Scientist: The target is a heme-binding protein from Actinomycetes: MTEQLSYRVVAQLSGAEVRDYPEHLLVSTFDSGSMPDSGNQAFRRLAGYIFGSNLEGKQIAMTAPVLQKPVPGGYETSFVMPGEMKLEAMPGTADATLSKHRASGGLFAAVTFSGLGNDELFERKAKALLSVLGNSGYEAAGGPVYARYNGPWTPFFMRRNEVLVPVKRVVAP

The starting minibinder is: MKTAEELIEEALELLYEILKKKGEPDPEKMVSALKRAYEKSKDPKRFMYLFYDGIIFIPLSKEEFEKLDKVLEEIEKAQ

The two are predicted to dock like this:
């Protein structure tokens, strides 16, 4: 069973929830192009890293989700490290295009959906999520991140896909 | 001088044998899903994307990953 990035649900919204994510570790890479084009090379390099193509030759257990964040010109793709791993224990990258970093976590609005997980579906879900935030007591604090939990042999109706949007509380004094 | 299609078949056969040796409960399901996706698209780049996306959730050894990666690299070069 694949470890999943943990979180606490702190609020429910219409069709979405607000989660508090702990600090976690990522290995990330940028690739230009569409989500499939960028993902091909990103997954190859990230897979190499976790299967031992790193400076220490260390195999790292795969976790879920795989994260893809739209950025100018392409996507930043990230794998989440096992929750027990410390930054100083992350193997060194042999590939200079990979970066290791600590994600601070915090509050995210999340919507979960099934389906093939293409660009258009993710973009539509992101827009809907941002619309839900408008009267929720939360506001977006950054751009969307797309989360994928399953590989291609999982039937499309059983897949777990998510859009995550970092948020902050909008509170009256 | 292998074609992309011949290499795709090699990748699928290799994946099947690896999954079978590792005791995966239904190796034909994974392989068939990838094969059907390629038959529908006829796009080797799309095949490679789905292949990597699939295998990252399998606890492969470094050697097993490297064997698969080598065939996938040959598919990319054959285009």
């Amino acid at each position: 069973m694949t470890e999943q990035l943990s979180y606490r649900v702190v609020a429910q919204l219409s069709g979405a929830e607000v989660r508090d994510y702990p600090e976690h570790l990522l290995v990330s890479t940028f690739d230009s192009g569409s989500m499939p084009d960028s993902g091909n090379q990103a997954f190859r390099r990230l897979a190499g890293y976790i299967f031992g193509s790193n400076l220490e030759g260390k195999q790292i257990a795969m976790t879920a989700p795989v994260l893809q964040k739209p950025v100018p010109g392409g996507y930043e793709t990230s794998f989440v490290m096992p929750g027990e791993m410390k930054l100083e224990a992350m193997p060194g990258t042999a590939d200079a295009t990979l970066s290791k970093h600590r994600a601070s976590g915090g509050l995210f609005a999340a919507v979960t959906f099934s389906g093939l997980g293409n660009d258009e579906l993710f973009e539509r879900k992101a827009k809907a999520l941002l619309s839900v935030l408008g009267n929720s007591g939360y506001e977006a604090a950054g751009g969307p991140v797309y989360a994928r939990y399953n590989g291609p042999w999982t039937p499309f109706f059983m897949r777990r896909n998510e859009v995550l949007v970092p948020v902050k509380r909008v509170v009256a004094p | 001088m292998k074609t992309a299609e011949e290499l795709i078949e090699e990748a699928l056969e290799l994946l099947y044998e690896i999954l079978k040796k590792k005791g995966e409960p239904d190796p034909e399901k994974m392989v068939s899903a990838l094969k059907r996706a390629y038959e529908k698209s006829k796009d080797p780049k799309r095949f490679m994307y789905l292949f990597y996306d699939g295998i990252i959730f399998i606890p492969l050894s470094k050697e097993e990953f490297e064997k698969l990666d080598k065939v996938l690299e040959e598919i990319e070069k054959a285009q």

Colleague: All structures and binding outcomes here are computed predictions, and none has been measured.

Scientist: The first round makes Asp69Arg and Glu73Phe in binder helix 4, where both acids form salt bridges with target Arg44. Does that give better affinity than the starting design has?

Colleague: No, far poorer predicted affinity, with no reliable binding pose. Both salt bridges are removed, and the new arginine probably repels the target's.

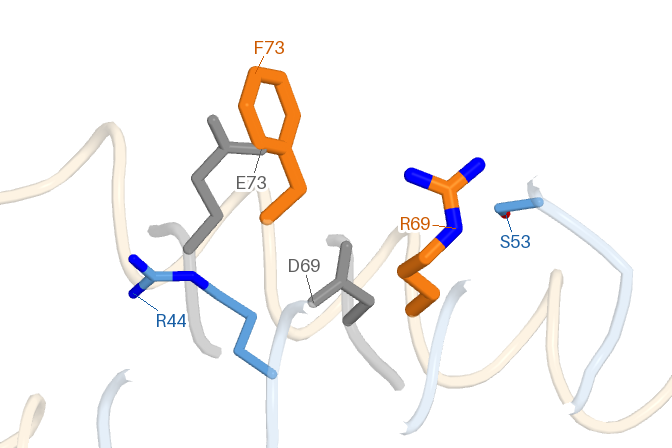
Asp69Arg and Glu73Phe are shown near target Arg44, with old side chains gray, new ones orange and target residues blue. The close-ups each come from a single predicted structure, whose polar contacts are dashed; the text follows the consensus of the predictions, so the two can differ.

Scientist: Gly54Tyr replaces a helix 3 glycine grazing target Gly151, Pro152 and Trp153, and Phe65Met a helix 4 ring resting on target Ala47, Gly48 and Phe51. What is the expected effect?

Colleague: They are expected to diminish binding greatly, leaving no convincing pose. Tyrosine may crowd the target, or methionine may fit worse than the flat ring.

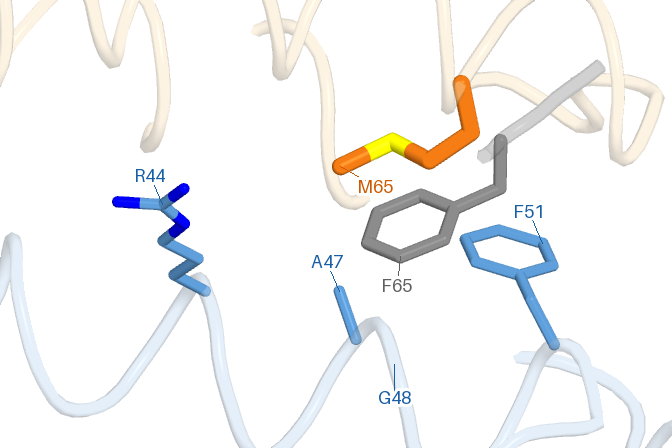
Phe65Met is shown beside target Ala47, Gly48 and Phe51.

Scientist: Phe65Ile replaces that same ring, while Lys62Asn changes a helix 4 lysine lying against target Gly52. Gain, loss, or wash?

Colleague: A large predicted loss, and the binder's placement is uncertain. A branched side chain may cover this patch poorly, though neither replacement is tested alone.

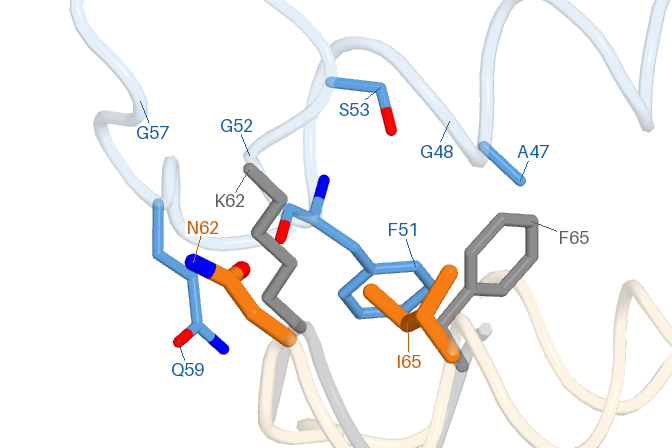
Phe65Ile and Lys62Asn are overlaid on the earlier pose near target Phe51 and Gly52.

Scientist: Helix 3 gets Lys45Thr and Tyr49Phe. The lysine brushes target Asn40; the tyrosine contacts target Pro36, Gly39, Asn40 and Phe43 and hydrogen-bonds to Arg148. Will this variant bind worse?

Colleague: No, it is predicted to bind far better, and becomes the parent sequence. Thr45 meets target Pro36 and Asp37, while Phe49 sits against target Pro36, Gly39, Phe43 and Arg148. Both make backbone hydrogen bonds to target Asn40, which binder Tyr52 now touches too. Together, a shorter side chain and a less polar ring may seat the helix more snugly.

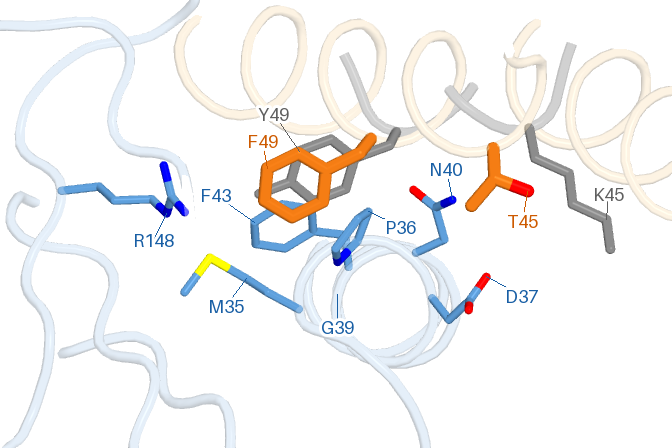
Lys45Thr and Tyr49Phe are shown with target Pro36, Asn40, Phe43 and Arg148.

Scientist: Ile55Arg changes a helix 3 residue skimming target Phe51 and Trp153, and Ile58Ser a loop residue leaning on that tryptophan. How does recognition respond?

Colleague: Predicted recognition suffers badly, and no dependable pose emerges. Charged and polar groups probably suit these aromatic surfaces less well than isoleucines do.

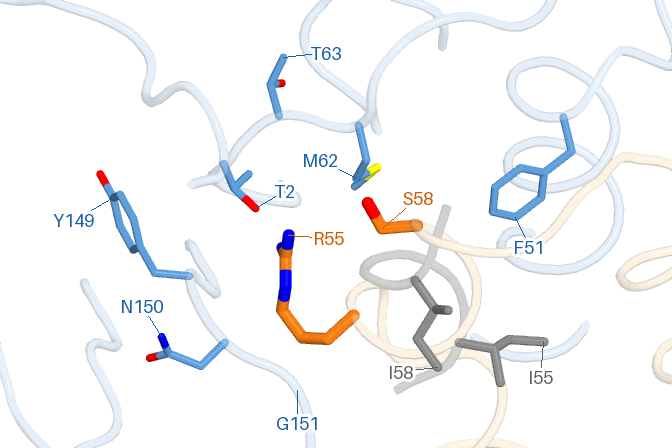
Ile55Arg and Ile58Ser are overlaid on the earlier pose near target Phe51 and Met62.

Scientist: Next come Tyr52Asn and Phe57Thr in helix 3. The tyrosine contacts target Asn40, Phe43 and Arg44, hydrogen-bonding to the arginine; the phenylalanine touches target Thr2, Met62 and Gly151. Is affinity better than the parent sequence's?

Colleague: No, modelled affinity is far poorer. Asn52 keeps only target Phe43, and Thr57 scarcely reaches target Gly151 and Trp153. The lost aromatic packing probably outweighs a new backbone hydrogen bond between binder Met30 and target Trp153.

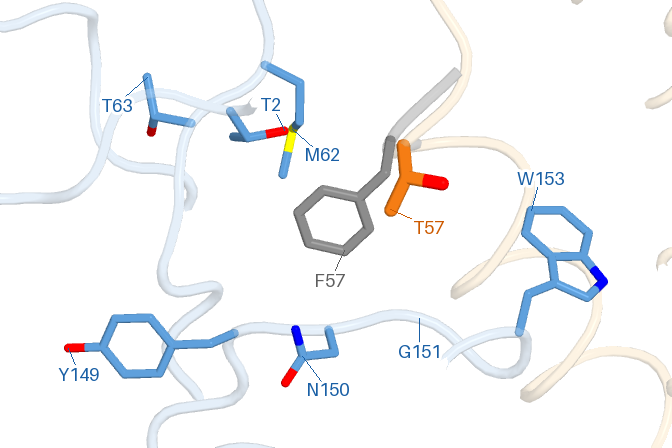
Phe57Thr is shown with target Thr2, Met62, Gly151 and Trp153.

Scientist: Phe57Tyr adds a hydroxyl to that ring, and Met30Lys replaces a helix 2 residue resting on target Trp153. What effect is expected?

Colleague: The pair is expected to enhance binding and is carried forward. Lys30 lies against target Trp153 with a backbone hydrogen bond, and binder Leu15 also reaches that ring. Tyr57 keeps the old contacts and adds target Asn150, though binder Thr45 and Phe49 lose target Pro36. Lysine's long stem may pack like methionine while its charge stays solvated, but this round cannot separate the replacements.

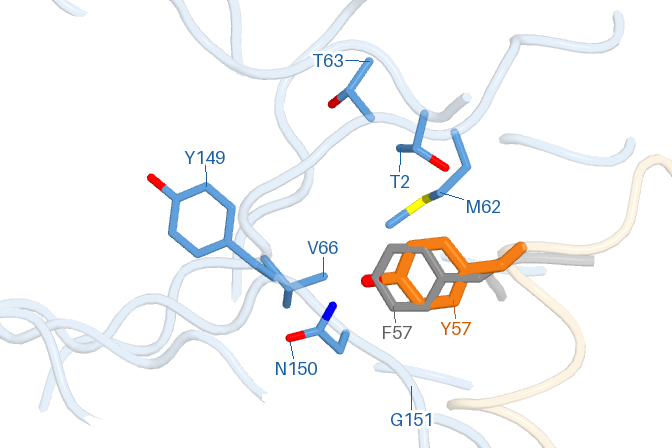
Phe57Tyr is shown with target Thr2, Met62, Asn150 and Gly151.

Scientist: Ser61Thr alters a loop residue in glancing contact with target Gln59. Gain, loss, or wash?

Colleague: A predicted wash, so serine stays. Threonine's contact is just as faint, so its extra methyl probably has little to rest on.

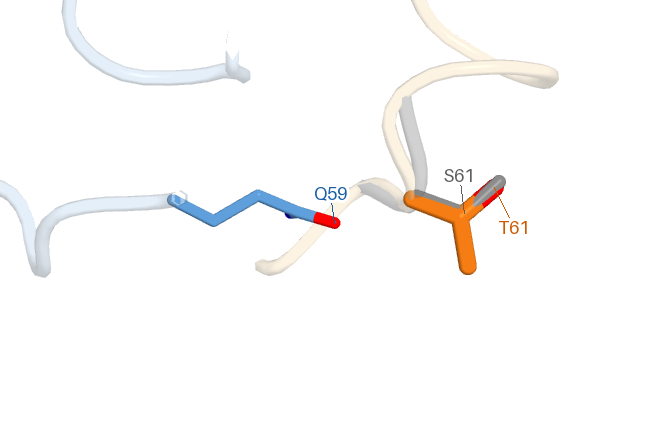
Ser61Thr is shown beside target Gln59.

Scientist: Ser61Glu changes the same serine, and Asp69Glu lengthens a helix 4 acid paired with target Arg44. Will this bind worse?

Colleague: No, about equally in the prediction, and neither is kept. Glu61 hardly reaches target Gln59. Glu69 keeps the salt bridge and adds packing against target Arg44, but binder Glu76 loses its own bridge there, so the changes may cancel.

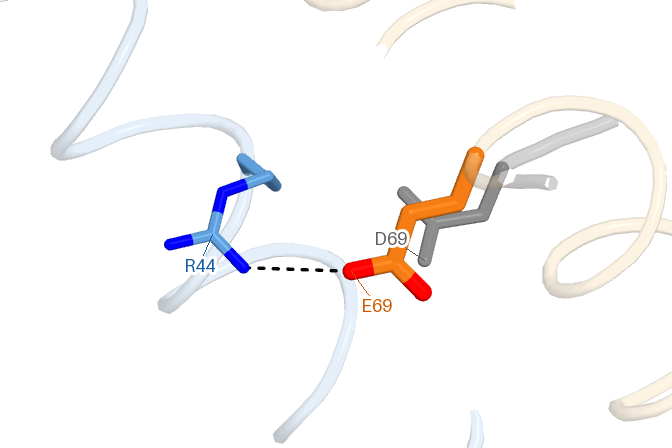
Asp69Glu is shown beside target Arg44.

Scientist: Asp53Glu lengthens a helix 3 acid that touches target Phe43 and Pro152. What happens to recognition?

Colleague: Predicted recognition improves, and Glu53 joins the parent sequence. It forms salt bridges with target Arg148 and Arg159 and rests on Gly151. The extra methylene probably carries the charge to arginines that aspartate cannot reach.

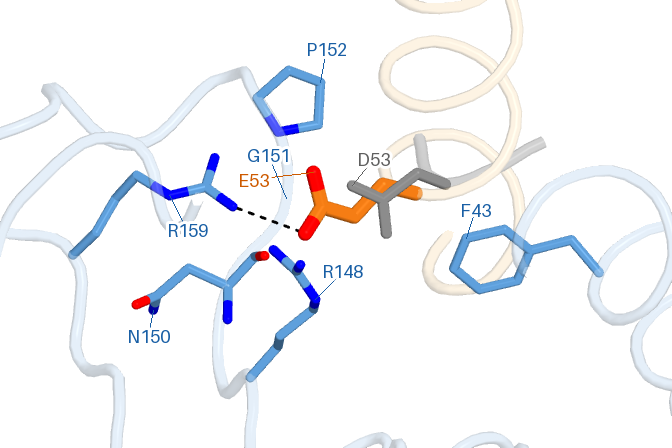
Asp53Glu is shown with target Arg148, Gly151 and Arg159.

Scientist: Leu50Glu puts an acid where helix 3 meets target Pro152. Is that bad news for binding?

Colleague: No, the prediction is neutral, and leucine stays. Glu50 still touches the proline, perhaps through its hydrocarbon stem. Binder Glu53 gains contact with target Phe43 but loses its bridge to Arg159.

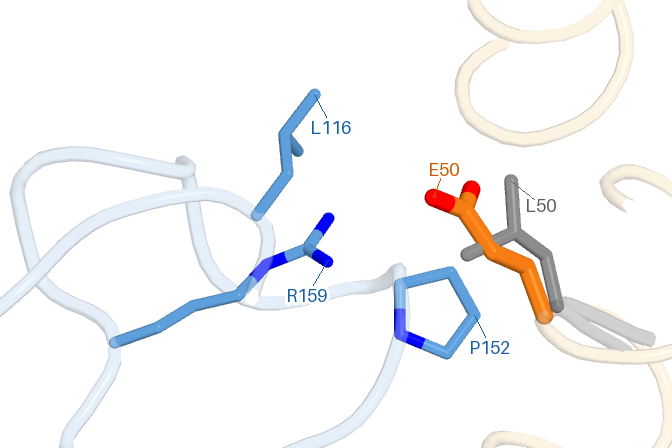
Leu50Glu is shown with target Leu116, Pro152 and Arg159.

Scientist: Helix 3 now takes Arg46Leu and Phe49Tyr. The arginine grazes target Leu116; the phenylalanine contacts target Pro36, Gly39, Phe43 and Arg148, with a backbone hydrogen bond to Asn40. Is affinity better?

Colleague: No, predicted affinity is poorer. Leu46 reaches target Pro36, but Tyr49 loses target Arg148, and binder positions 45 and 49 both lose their hydrogen bonds to target Asn40. The hydroxyl may unsettle the helix's fit, although leucine could contribute.

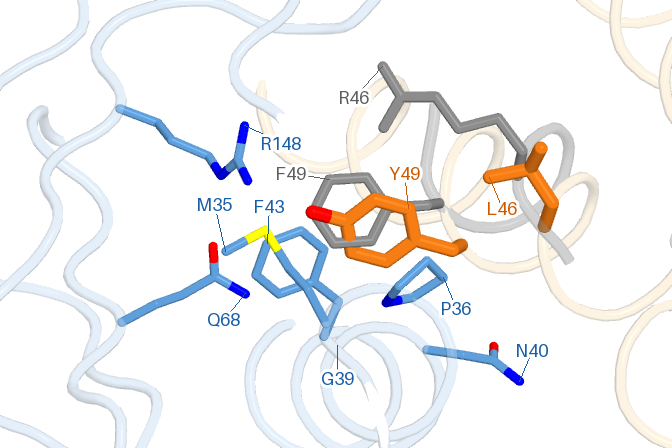
Arg46Leu and Phe49Tyr are shown with target Pro36, Asn40, Phe43 and Arg148.

Scientist: Arg46Leu returns with Leu50Val, which shortens the side chain on target Pro152. What is the expected effect?

Colleague: Essentially none is expected, so the parent sequence stands. Leu46 makes no lasting contact, Val50 still meets the proline, and binder Glu53 loses its bridge to target Arg159. This tolerance points to Phe49Tyr as the likelier cause of the previous loss.

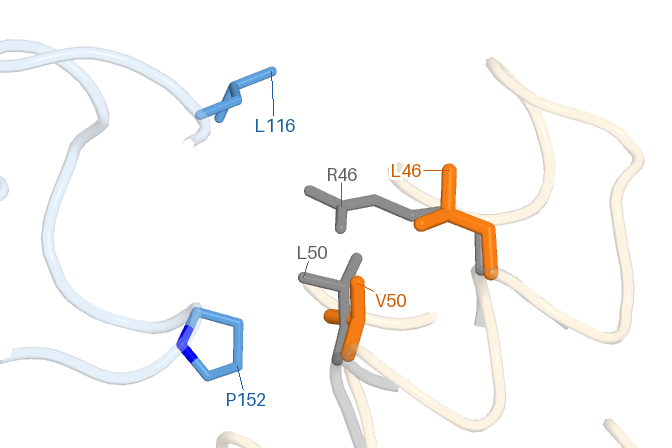
Arg46Leu and Leu50Val are shown with target Leu116 and Pro152.

Scientist: Leu15Arg changes a helix 1 residue now just brushing target Trp153, and Asp69Phe removes an acid bridged to target Arg44. Gain, loss, or wash?

Colleague: A large computed loss. The binder adopts a different pose, with Phe69 on target Pro152 and Trp153 and Arg15 without a stable partner. Trading a salt bridge for an exposed ring may encourage that shift.

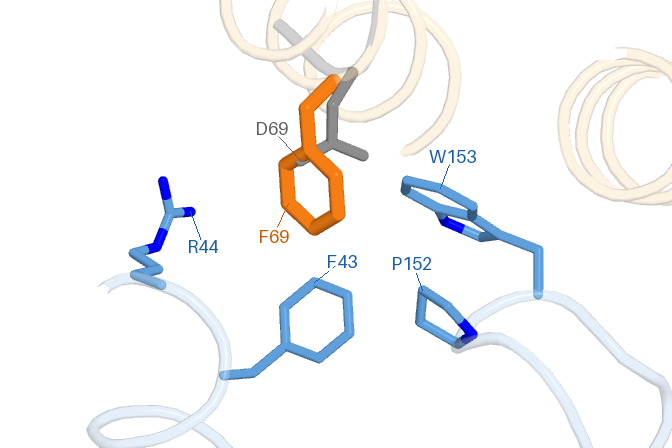
Asp69Phe is shown with target Arg44, Pro152 and Trp153, with the old binder overlaid on the new pose.

Scientist: Tyr57Phe removes the hydroxyl from the helix 3 ring on target Thr2 and Met62. Will it bind worse?

Colleague: No, it is predicted to bind about equally, and tyrosine stays. Phe57 keeps both contacts and adds target Asn150. The hydroxyl seems dispensable, suggesting that Met30Lys matters more in their shared round.

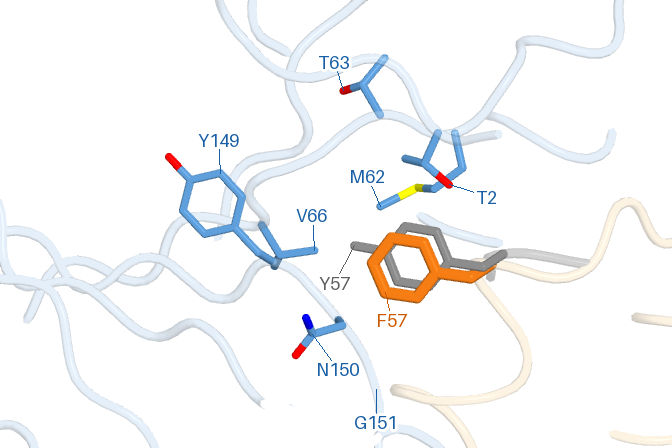
Tyr57Phe is shown with target Thr2, Met62 and Asn150.

Scientist: Which design comes out best?

Colleague: The one carrying Met30Lys, Lys45Thr, Tyr49Phe, Asp53Glu and Phe57Tyr, predicted to bind far better than the start: MKTAEELIEEALELLYEILKKKGEPDPEKKVSALKRAYEKSKDPTRFMFLFYEGIIYIPLSKEEFEKLDKVLEEIEKAQ

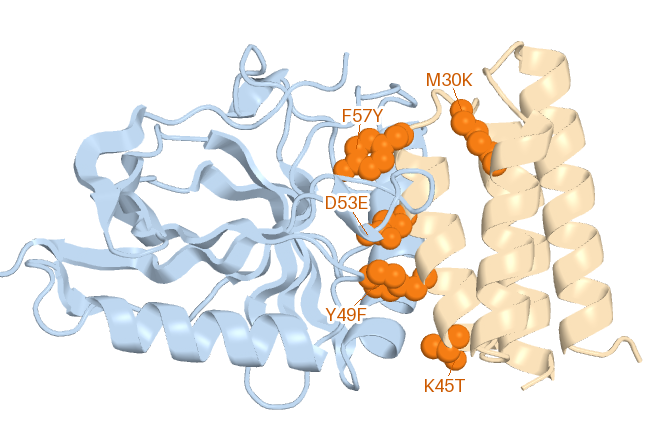
The final complex shows the target in pale blue, the binder in pale orange and the changed side chains as orange spheres.

Scientist: What does this target want from a binder?

Colleague: The predictions favor an aromatic face on binder helix 3: phenylalanine at 49, paired with threonine at 45, around target Pro36 and Asn40; tyrosine at 52 by target Phe43 and Arg44; and either ring at 57 on target Met62. They also favor acids facing the target's arginines, with glutamate at 53 reaching Arg148 and Arg159, and acids at 69, 73 and 76 around Arg44. Binder Lys30 and Ile58 cover target Trp153, and binder Phe65 covers target Phe51.

Binder positions 50 and 61, and probably 46, tolerate the replacements tried. The predictions argue against a hydroxyl at 49, losing the rings at 52, 57 or 65, polar residues at 55 and 58, and removing the acids at 69 and 73, although each of those warnings rests on paired replacements.